An exposed tryptophan, a histidine among greasy loop residues and a scattering of charges make an awkward surface to bind. A partner has to cover the nonpolar parts while satisfying the polar groups beside them. Here that surface belonged to an HNH endonuclease, and the partner was an 86-residue minibinder. All structures and binding effects were computed rather than measured, and could be mistaken.

Target sequence: MTAPTGLPLPDPGSLTWDQAAGRACVWCGQLLTTGTVRVGVVRDRLGVHVLDSEVWTGPCCAKVPTSGR

Starting binder: SPYTRLQLIELLETLKEGFKKVPEKSKEEARRIAKMFEDYINGKGVSLDEVILELEDINRAQKPEYLEGPKKVAKALIQIRDKLNN

This is the structural model for those sequences.
């Protein structure tokens, strides 16, 4: 699943811990405080464990939603 | 608990394997955290919350390329803790 803004979601292996936990922007890595926007789900697993991460962004990326911006 | 000892041992093995990739300067801390998880499994006074906190701390300090296994184990342990607290 791609992001609503058309930006591709990173592989789960490329996320920092804070990004995977939804505390940092999924793209730029800035810690999120206000103005958070749900982007989507990055799917992951470990054996029987479904480890999908709900990922978020904020003012850093949310106001310019196109991939060219 | 709803999770077997075998499932927890499997997660410990995954964590140890993933910690082989961390930088040399982090390996002693990684071994300490793996020992804490082993002690939790064996009922030696370490709580699951303590293991999760230490794992989150080392993961937060590492570049993603060092996090393949440890990140997944941390997420799995958080899910287990949440189910045990229900």
């Amino acid at each position: 699943m791609t992001a609503p803004t058309g930006l591709p979601l990173p592989d789960p292996g490329s996320l920092t811990w804070d990004q995977a936990a939804g505390r940092a922007c999924v793209w730029c890595g800035q810690l999120l405080t206000t103005g958070t926007v749900r982007v989507g789900v990055v799917r992951d697993r470990l054996g029987v464990h479904v480890l999908d991460s709900e990922v978020w962004t904020g003012p850093c990326c949310a106001k310019v939603p196109t991939s060219g911006r | 608990s709803p999770y077997t000892r075998l499932q927890l041992i499997e997660l410990l093995e995954t964590l140890k394997e993933g910690f082989k990739k961390v930088p040399e300067k982090s390996k002693e801390e990684a071994r300490r955290i793996a020992k804490m998880f082993e002690d939790y499994i064996n009922g030696k006074g370490v709580s699951l919350d303590e293991v999760i906190l230490e794992l989150e701390d080392i993961n937060r300090a590492q570049k993603p390329e060092y996090l393949e296994g440890p990140k997944k184990v941390a997420k799995a342990l958080i899910q287990i803790r949440d189910k045990l607290n229900n």

At the start, binder helices 3 and 4 surrounded the target's W17, while helices 1 and 4 met the target loop from D44 to L51. Each design was made from the baseline, meaning the best binder up to that point.

With I to F at position 58 and K to S at position 63, predicted affinity fell below the baseline's. Neither original residue, in helix 3 and the following loop, had steady target contact. The variant could not be placed reliably, and the contacts left the loss unexplained.

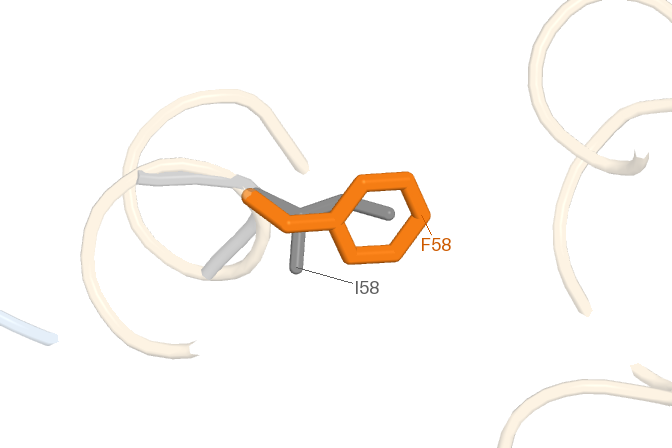
I to F at position 58, overlaid on the baseline pose, with the old side chain gray, the new one orange and no target residue (blue in close-ups) near enough to draw. These views use one predicted model apiece and draw its polar contacts as dashes; a bond that most other predictions lack is treated as absent in the text.

Predicted binding went down with I to M at position 78. The isoleucine in helix 4 had rested against target W17, and methionine gave no dependable binding pose. A stiff, branched side chain may support that ring better than a flexible one.

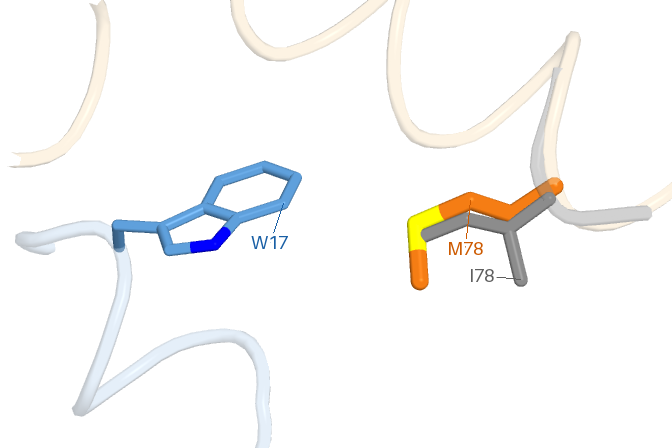
I to M at position 78, beside target W17.

For modelled binding, combining R to P at position 60, A to S at position 76 and I to T at position 78 was detrimental. The originals had met target D18, H49 and W17, respectively, and the new arrangement was uncertain. Proline cannot keep the salt bridge to D18 and strains helices, but any of the changes could have contributed.

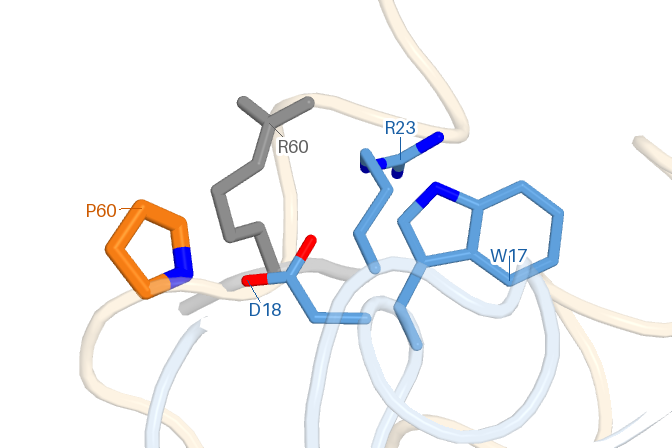
R to P at position 60, overlaid on the baseline pose near target W17, D18 and R23.

Within helix 4, P to D at position 64 with K to R at position 71 disfavored predicted binding. The proline had lain along target S14 to T16, while the lysine touched W17 and hydrogen-bonded to the backbone of P12 and L15. No convincing pose emerged, perhaps because this close fit was disturbed.

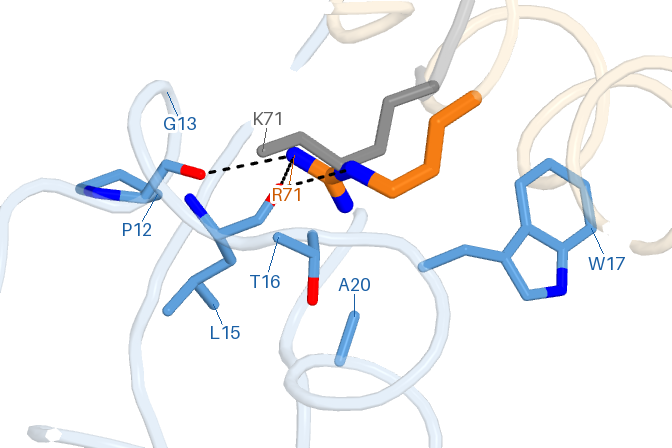
K to R at position 71, near target P12, L15 and W17.

A design with L to I at position 11, N to F at position 59 and I to N at position 78 was predicted to bind more weakly. The leucine had touched target H49, and the other two had flanked W17. Its placement was unclear, though losing the nonpolar side chain at position 78 was a plausible cost.

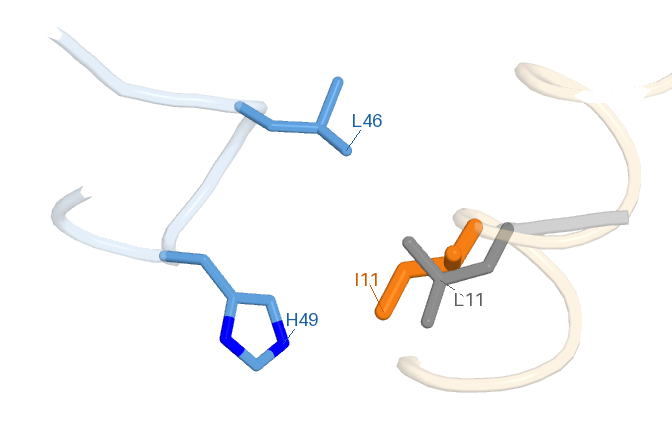
L to I at position 11, near target L46 and H49.

The computed verdict on K to R at position 72 with A to L at position 74 was detrimental. The lysine had paired with target D44 and leaned on L46 and L51, while the alanine sat against W17. Larger residues may have crowded these spots, but there was no trustworthy pose to check.

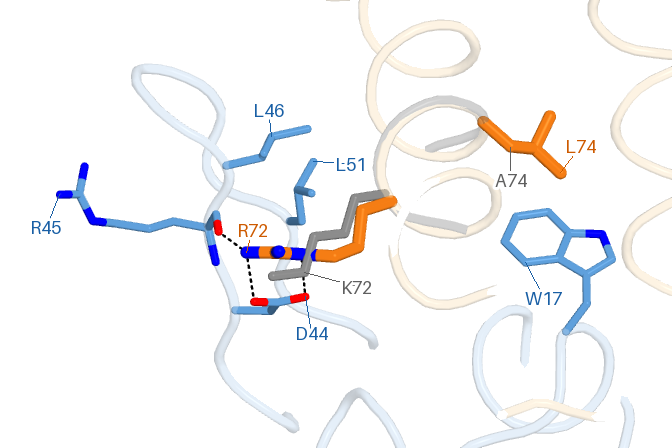
K to R at position 72 and A to L at position 74, near target W17, D44 and L51.

After L to V at position 67 and E to R at position 68, predicted affinity stood far above the baseline's. The glutamate in helix 4 had lacked a steady partner, whereas arginine formed a salt bridge with target D11 and lay against G13. Valine gave up the leucine's faint contact with target L15 and W17, and binder K71 shifted a hydrogen bond from the backbone of target P12 to G13. Charge matching seemed the likelier cause, and both changes entered the baseline.

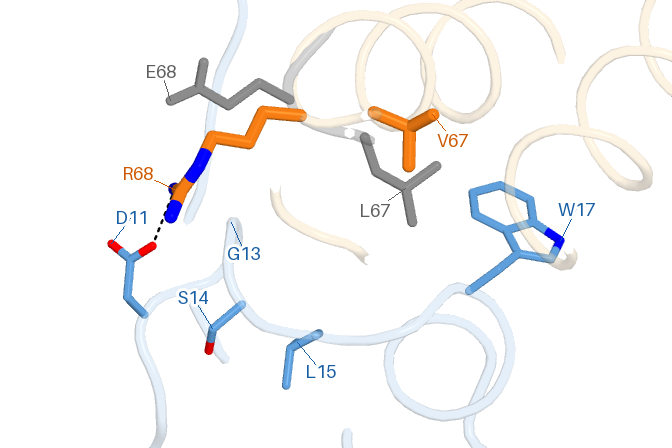
E to R at position 68 and L to V at position 67, near target D11, G13 and L15.

Predicted binding dropped sharply with E to Q at position 56 and N to M at position 59. Both original helix 3 residues had bordered target W17. The replacements could not be confidently located, and their effects could not be separated.

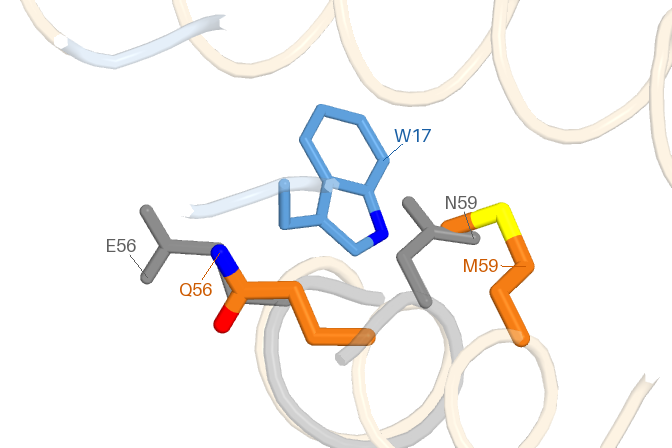
E to Q at position 56 and N to M at position 59, beside target W17.

As far as predicted binding went, L to K at position 6, R to E at position 68 and N to Q at position 86 were together detrimental. Positions 6 and 86 stayed off the interface. Glutamate lost the bridge to target D11 and only grazed G13, which probably outweighed a new contact between binder Y3 and target H49.

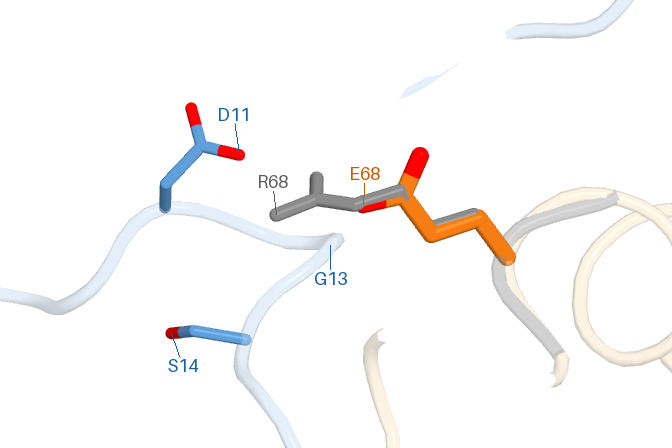
R to E at position 68, near target D11, G13 and S14.

In helix 3, N to D at position 59 strongly disfavored modelled binding. The asparagine had sat against target W17, and aspartate left no reliable pose. Since the two are nearly the same shape, a negative charge beside the ring, near target D18, was the likely problem.

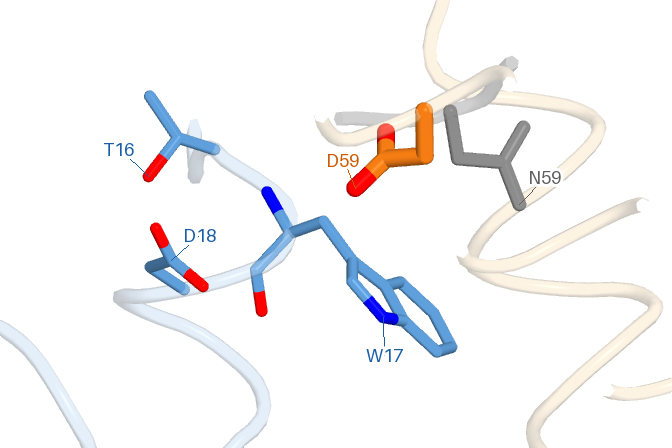
N to D at position 59, overlaid on the baseline pose near target T16, W17 and D18.

With R to A at position 68 and K to R at position 75, the binder was expected to bind more weakly. The new arginine kept the lysine's contacts with target W17, L51 and S53. Alanine still touched target G13, but the D11 bridge vanished, as did binder K71's hydrogen bond to G13. Added contacts elsewhere with target L46 and H49 apparently did not compensate.

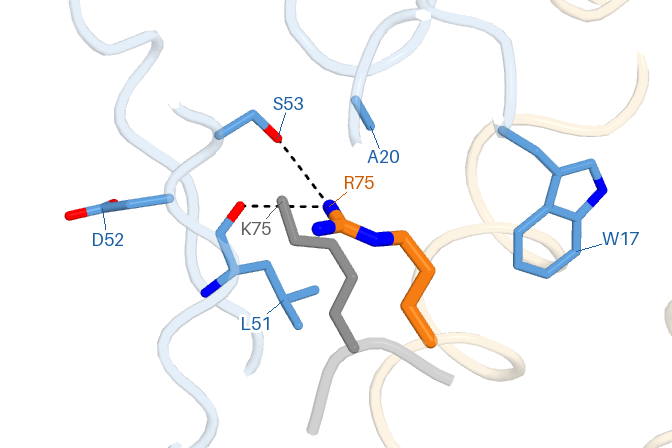
K to R at position 75, near target W17, L51 and S53.

K to R at position 72 with A to K at position 76 was predicted to be strongly detrimental. The lysine had bridged to target D44, and the alanine had fitted against H49. The new geometry was unresolved, but longer side chains may not fit against this loop.

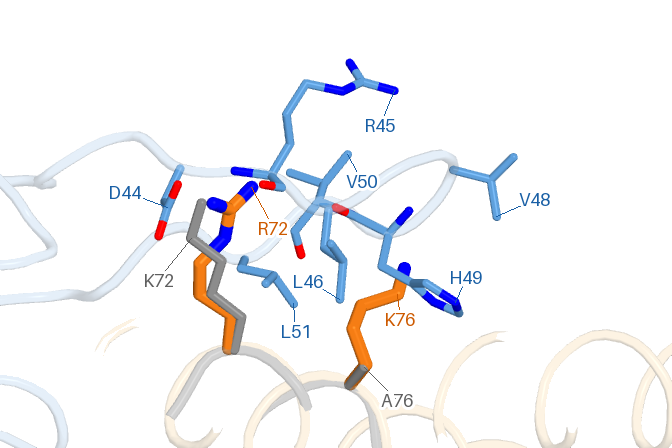
K to R at position 72 and A to K at position 76, overlaid on the baseline pose near target D44 and H49.

Computed affinity after N to A at position 59, R to Y at position 60 and R to K at position 68 stood far below the baseline's. The originals had supplied contact with target W17 and bridges to D18 and D11. No clear pose remained, and tyrosine's inability to form the D18 salt bridge was one possible reason.

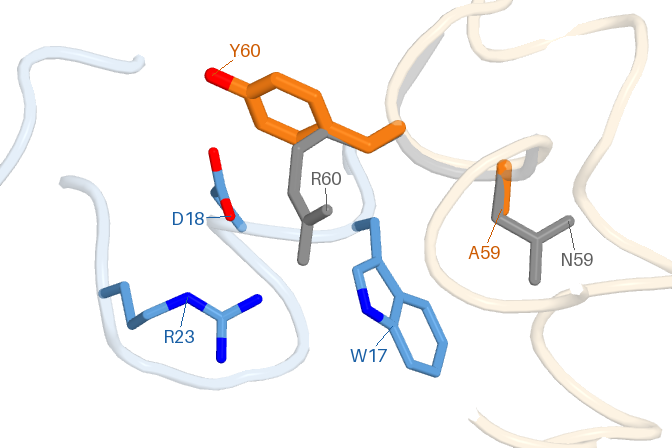
R to Y at position 60 and N to A at position 59, overlaid on the baseline pose near target W17 and D18.

Predicted binding went up with N to F at position 59 alone. Like the asparagine, phenylalanine lay against target W17, probably offering it a broader nonpolar face. Binder E56 gained a hydrogen bond to that tryptophan, while binder R60 lost contact with it. The change joined the baseline, suggesting that its companions had masked its value in the earlier combination.

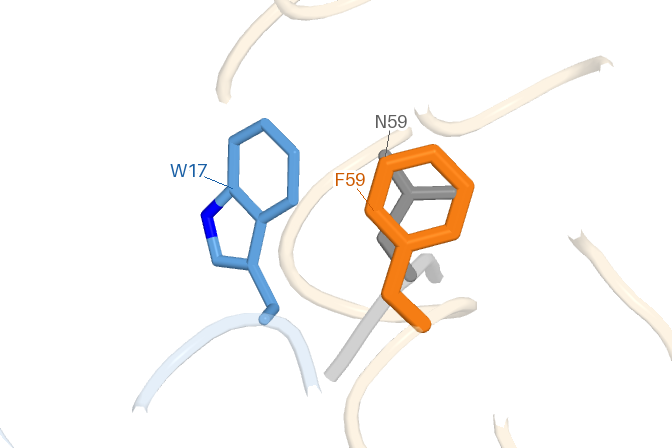
N to F at position 59, beside target W17.

For expected binding, E to F at position 56 was highly detrimental. The glutamate had both touched and hydrogen-bonded to target W17. Phenylalanine cannot replace that bond, which may explain why the variant found no convincing placement.

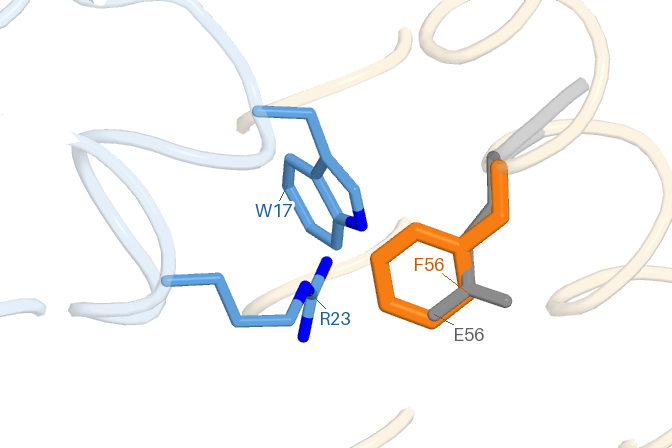
E to F at position 56, overlaid on the baseline pose near target W17 and R23.

Within the interface, E to L at position 56, F to V at position 59 and Q to F at position 79 heavily disfavored predicted binding. Leucine and valine still touched target W17, but the hydrogen bond to it was gone. Position 79 lost its bond to the target's V50 backbone, and binder R60 lost its bridge to D18. Nonpolar contact seemed a poor substitute for these polar links.

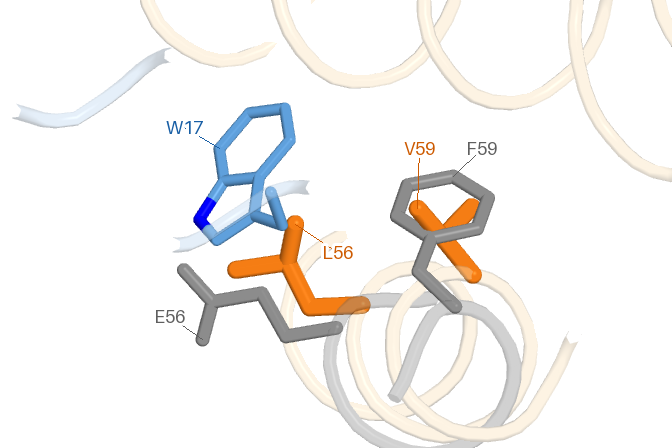
E to L at position 56 and F to V at position 59, beside target W17.

The design with T to F at position 14 was predicted to bind about as strongly as the baseline and was not kept. Both side chains reached target L46 from helix 1, so the extra bulk apparently added little.

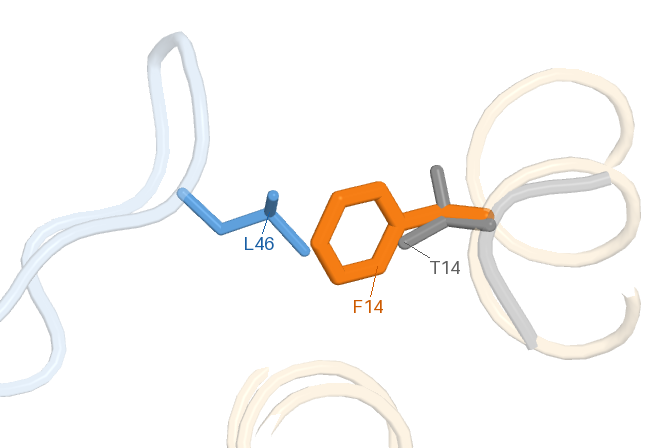
T to F at position 14, beside target L46.

The modelled verdict on I to F at position 58, F to N at position 59 and I to Y at position 80 was strongly detrimental. This removed the favorable phenylalanine from target W17 and left the pose uncertain. Neither isoleucine had steady target contact, so any further cost may have come from the binder's own packing.

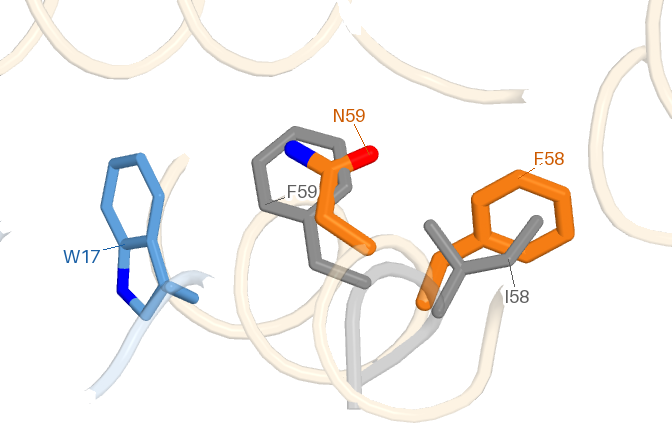
F to N at position 59 and I to F at position 58, overlaid on the baseline pose beside target W17.

With T to I at position 4, Q to H at position 7 and Q to N at position 62, predicted affinity rose above the baseline's. In helix 1, the glutamine had only brushed target V48, whereas histidine lay against H49 and hydrogen-bonded to it. Binder Q79 also gained a hydrogen bond to target H49 and binder I80 settled against it, while binder T14 left target L46. Positions 4 and 62 made no steady contact before or after, so histidine was the likeliest contributor, though it was never tried alone. All three changes were kept.

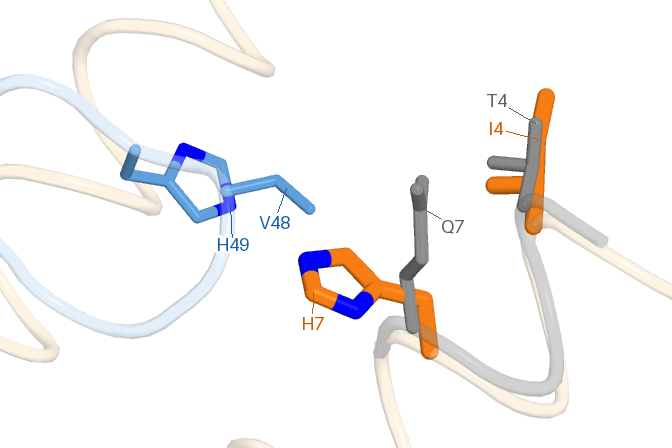
Q to H at position 7 and T to I at position 4, near target V48 and H49.

That design was the best overall, with a confidently modelled interface and predicted binding far better than the start's. It carried I4, H7, F59, N62, V67 and R68.

Final binder: SPYIRLHLIELLETLKEGFKKVPEKSKEEARRIAKMFEDYINGKGVSLDEVILELEDIFRANKPEYVRGPKKVAKALIQIRDKLNN

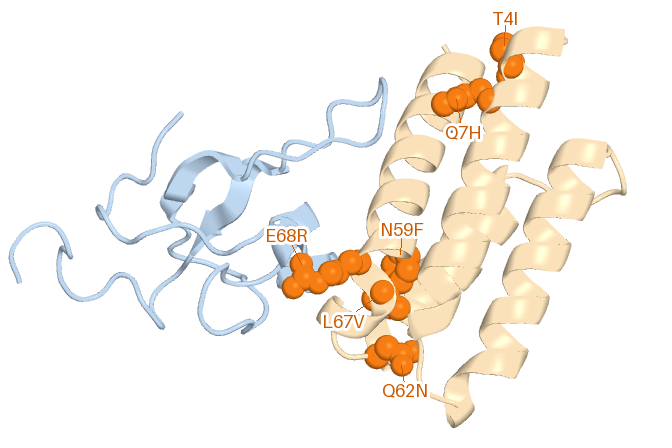
The final complex, with the target pale blue, the binder pale orange and side chains that differ from the start as orange spheres.

The predictions favored enclosing target W17 with an aromatic ring at binder position 59, a hydrogen-bonding glutamate at 56, a small alanine at 74 and a branched isoleucine at 78. Around that core, they favored positive residues at 60, 68 and 72 facing target D18, D11 and D44, with lysines at 71 and 75 supplying packing and hydrogen bonds. Target H49 was best served by histidine at 7 and glutamine at 79, alongside alanine at 76 and isoleucine at 80. The clearest things to avoid were negative charge at 59, a nonpolar residue at 56 and methionine at 78. Combined changes also argued, less directly, against extra bulk at 72, 74 or 76 and against giving up the salt bridges.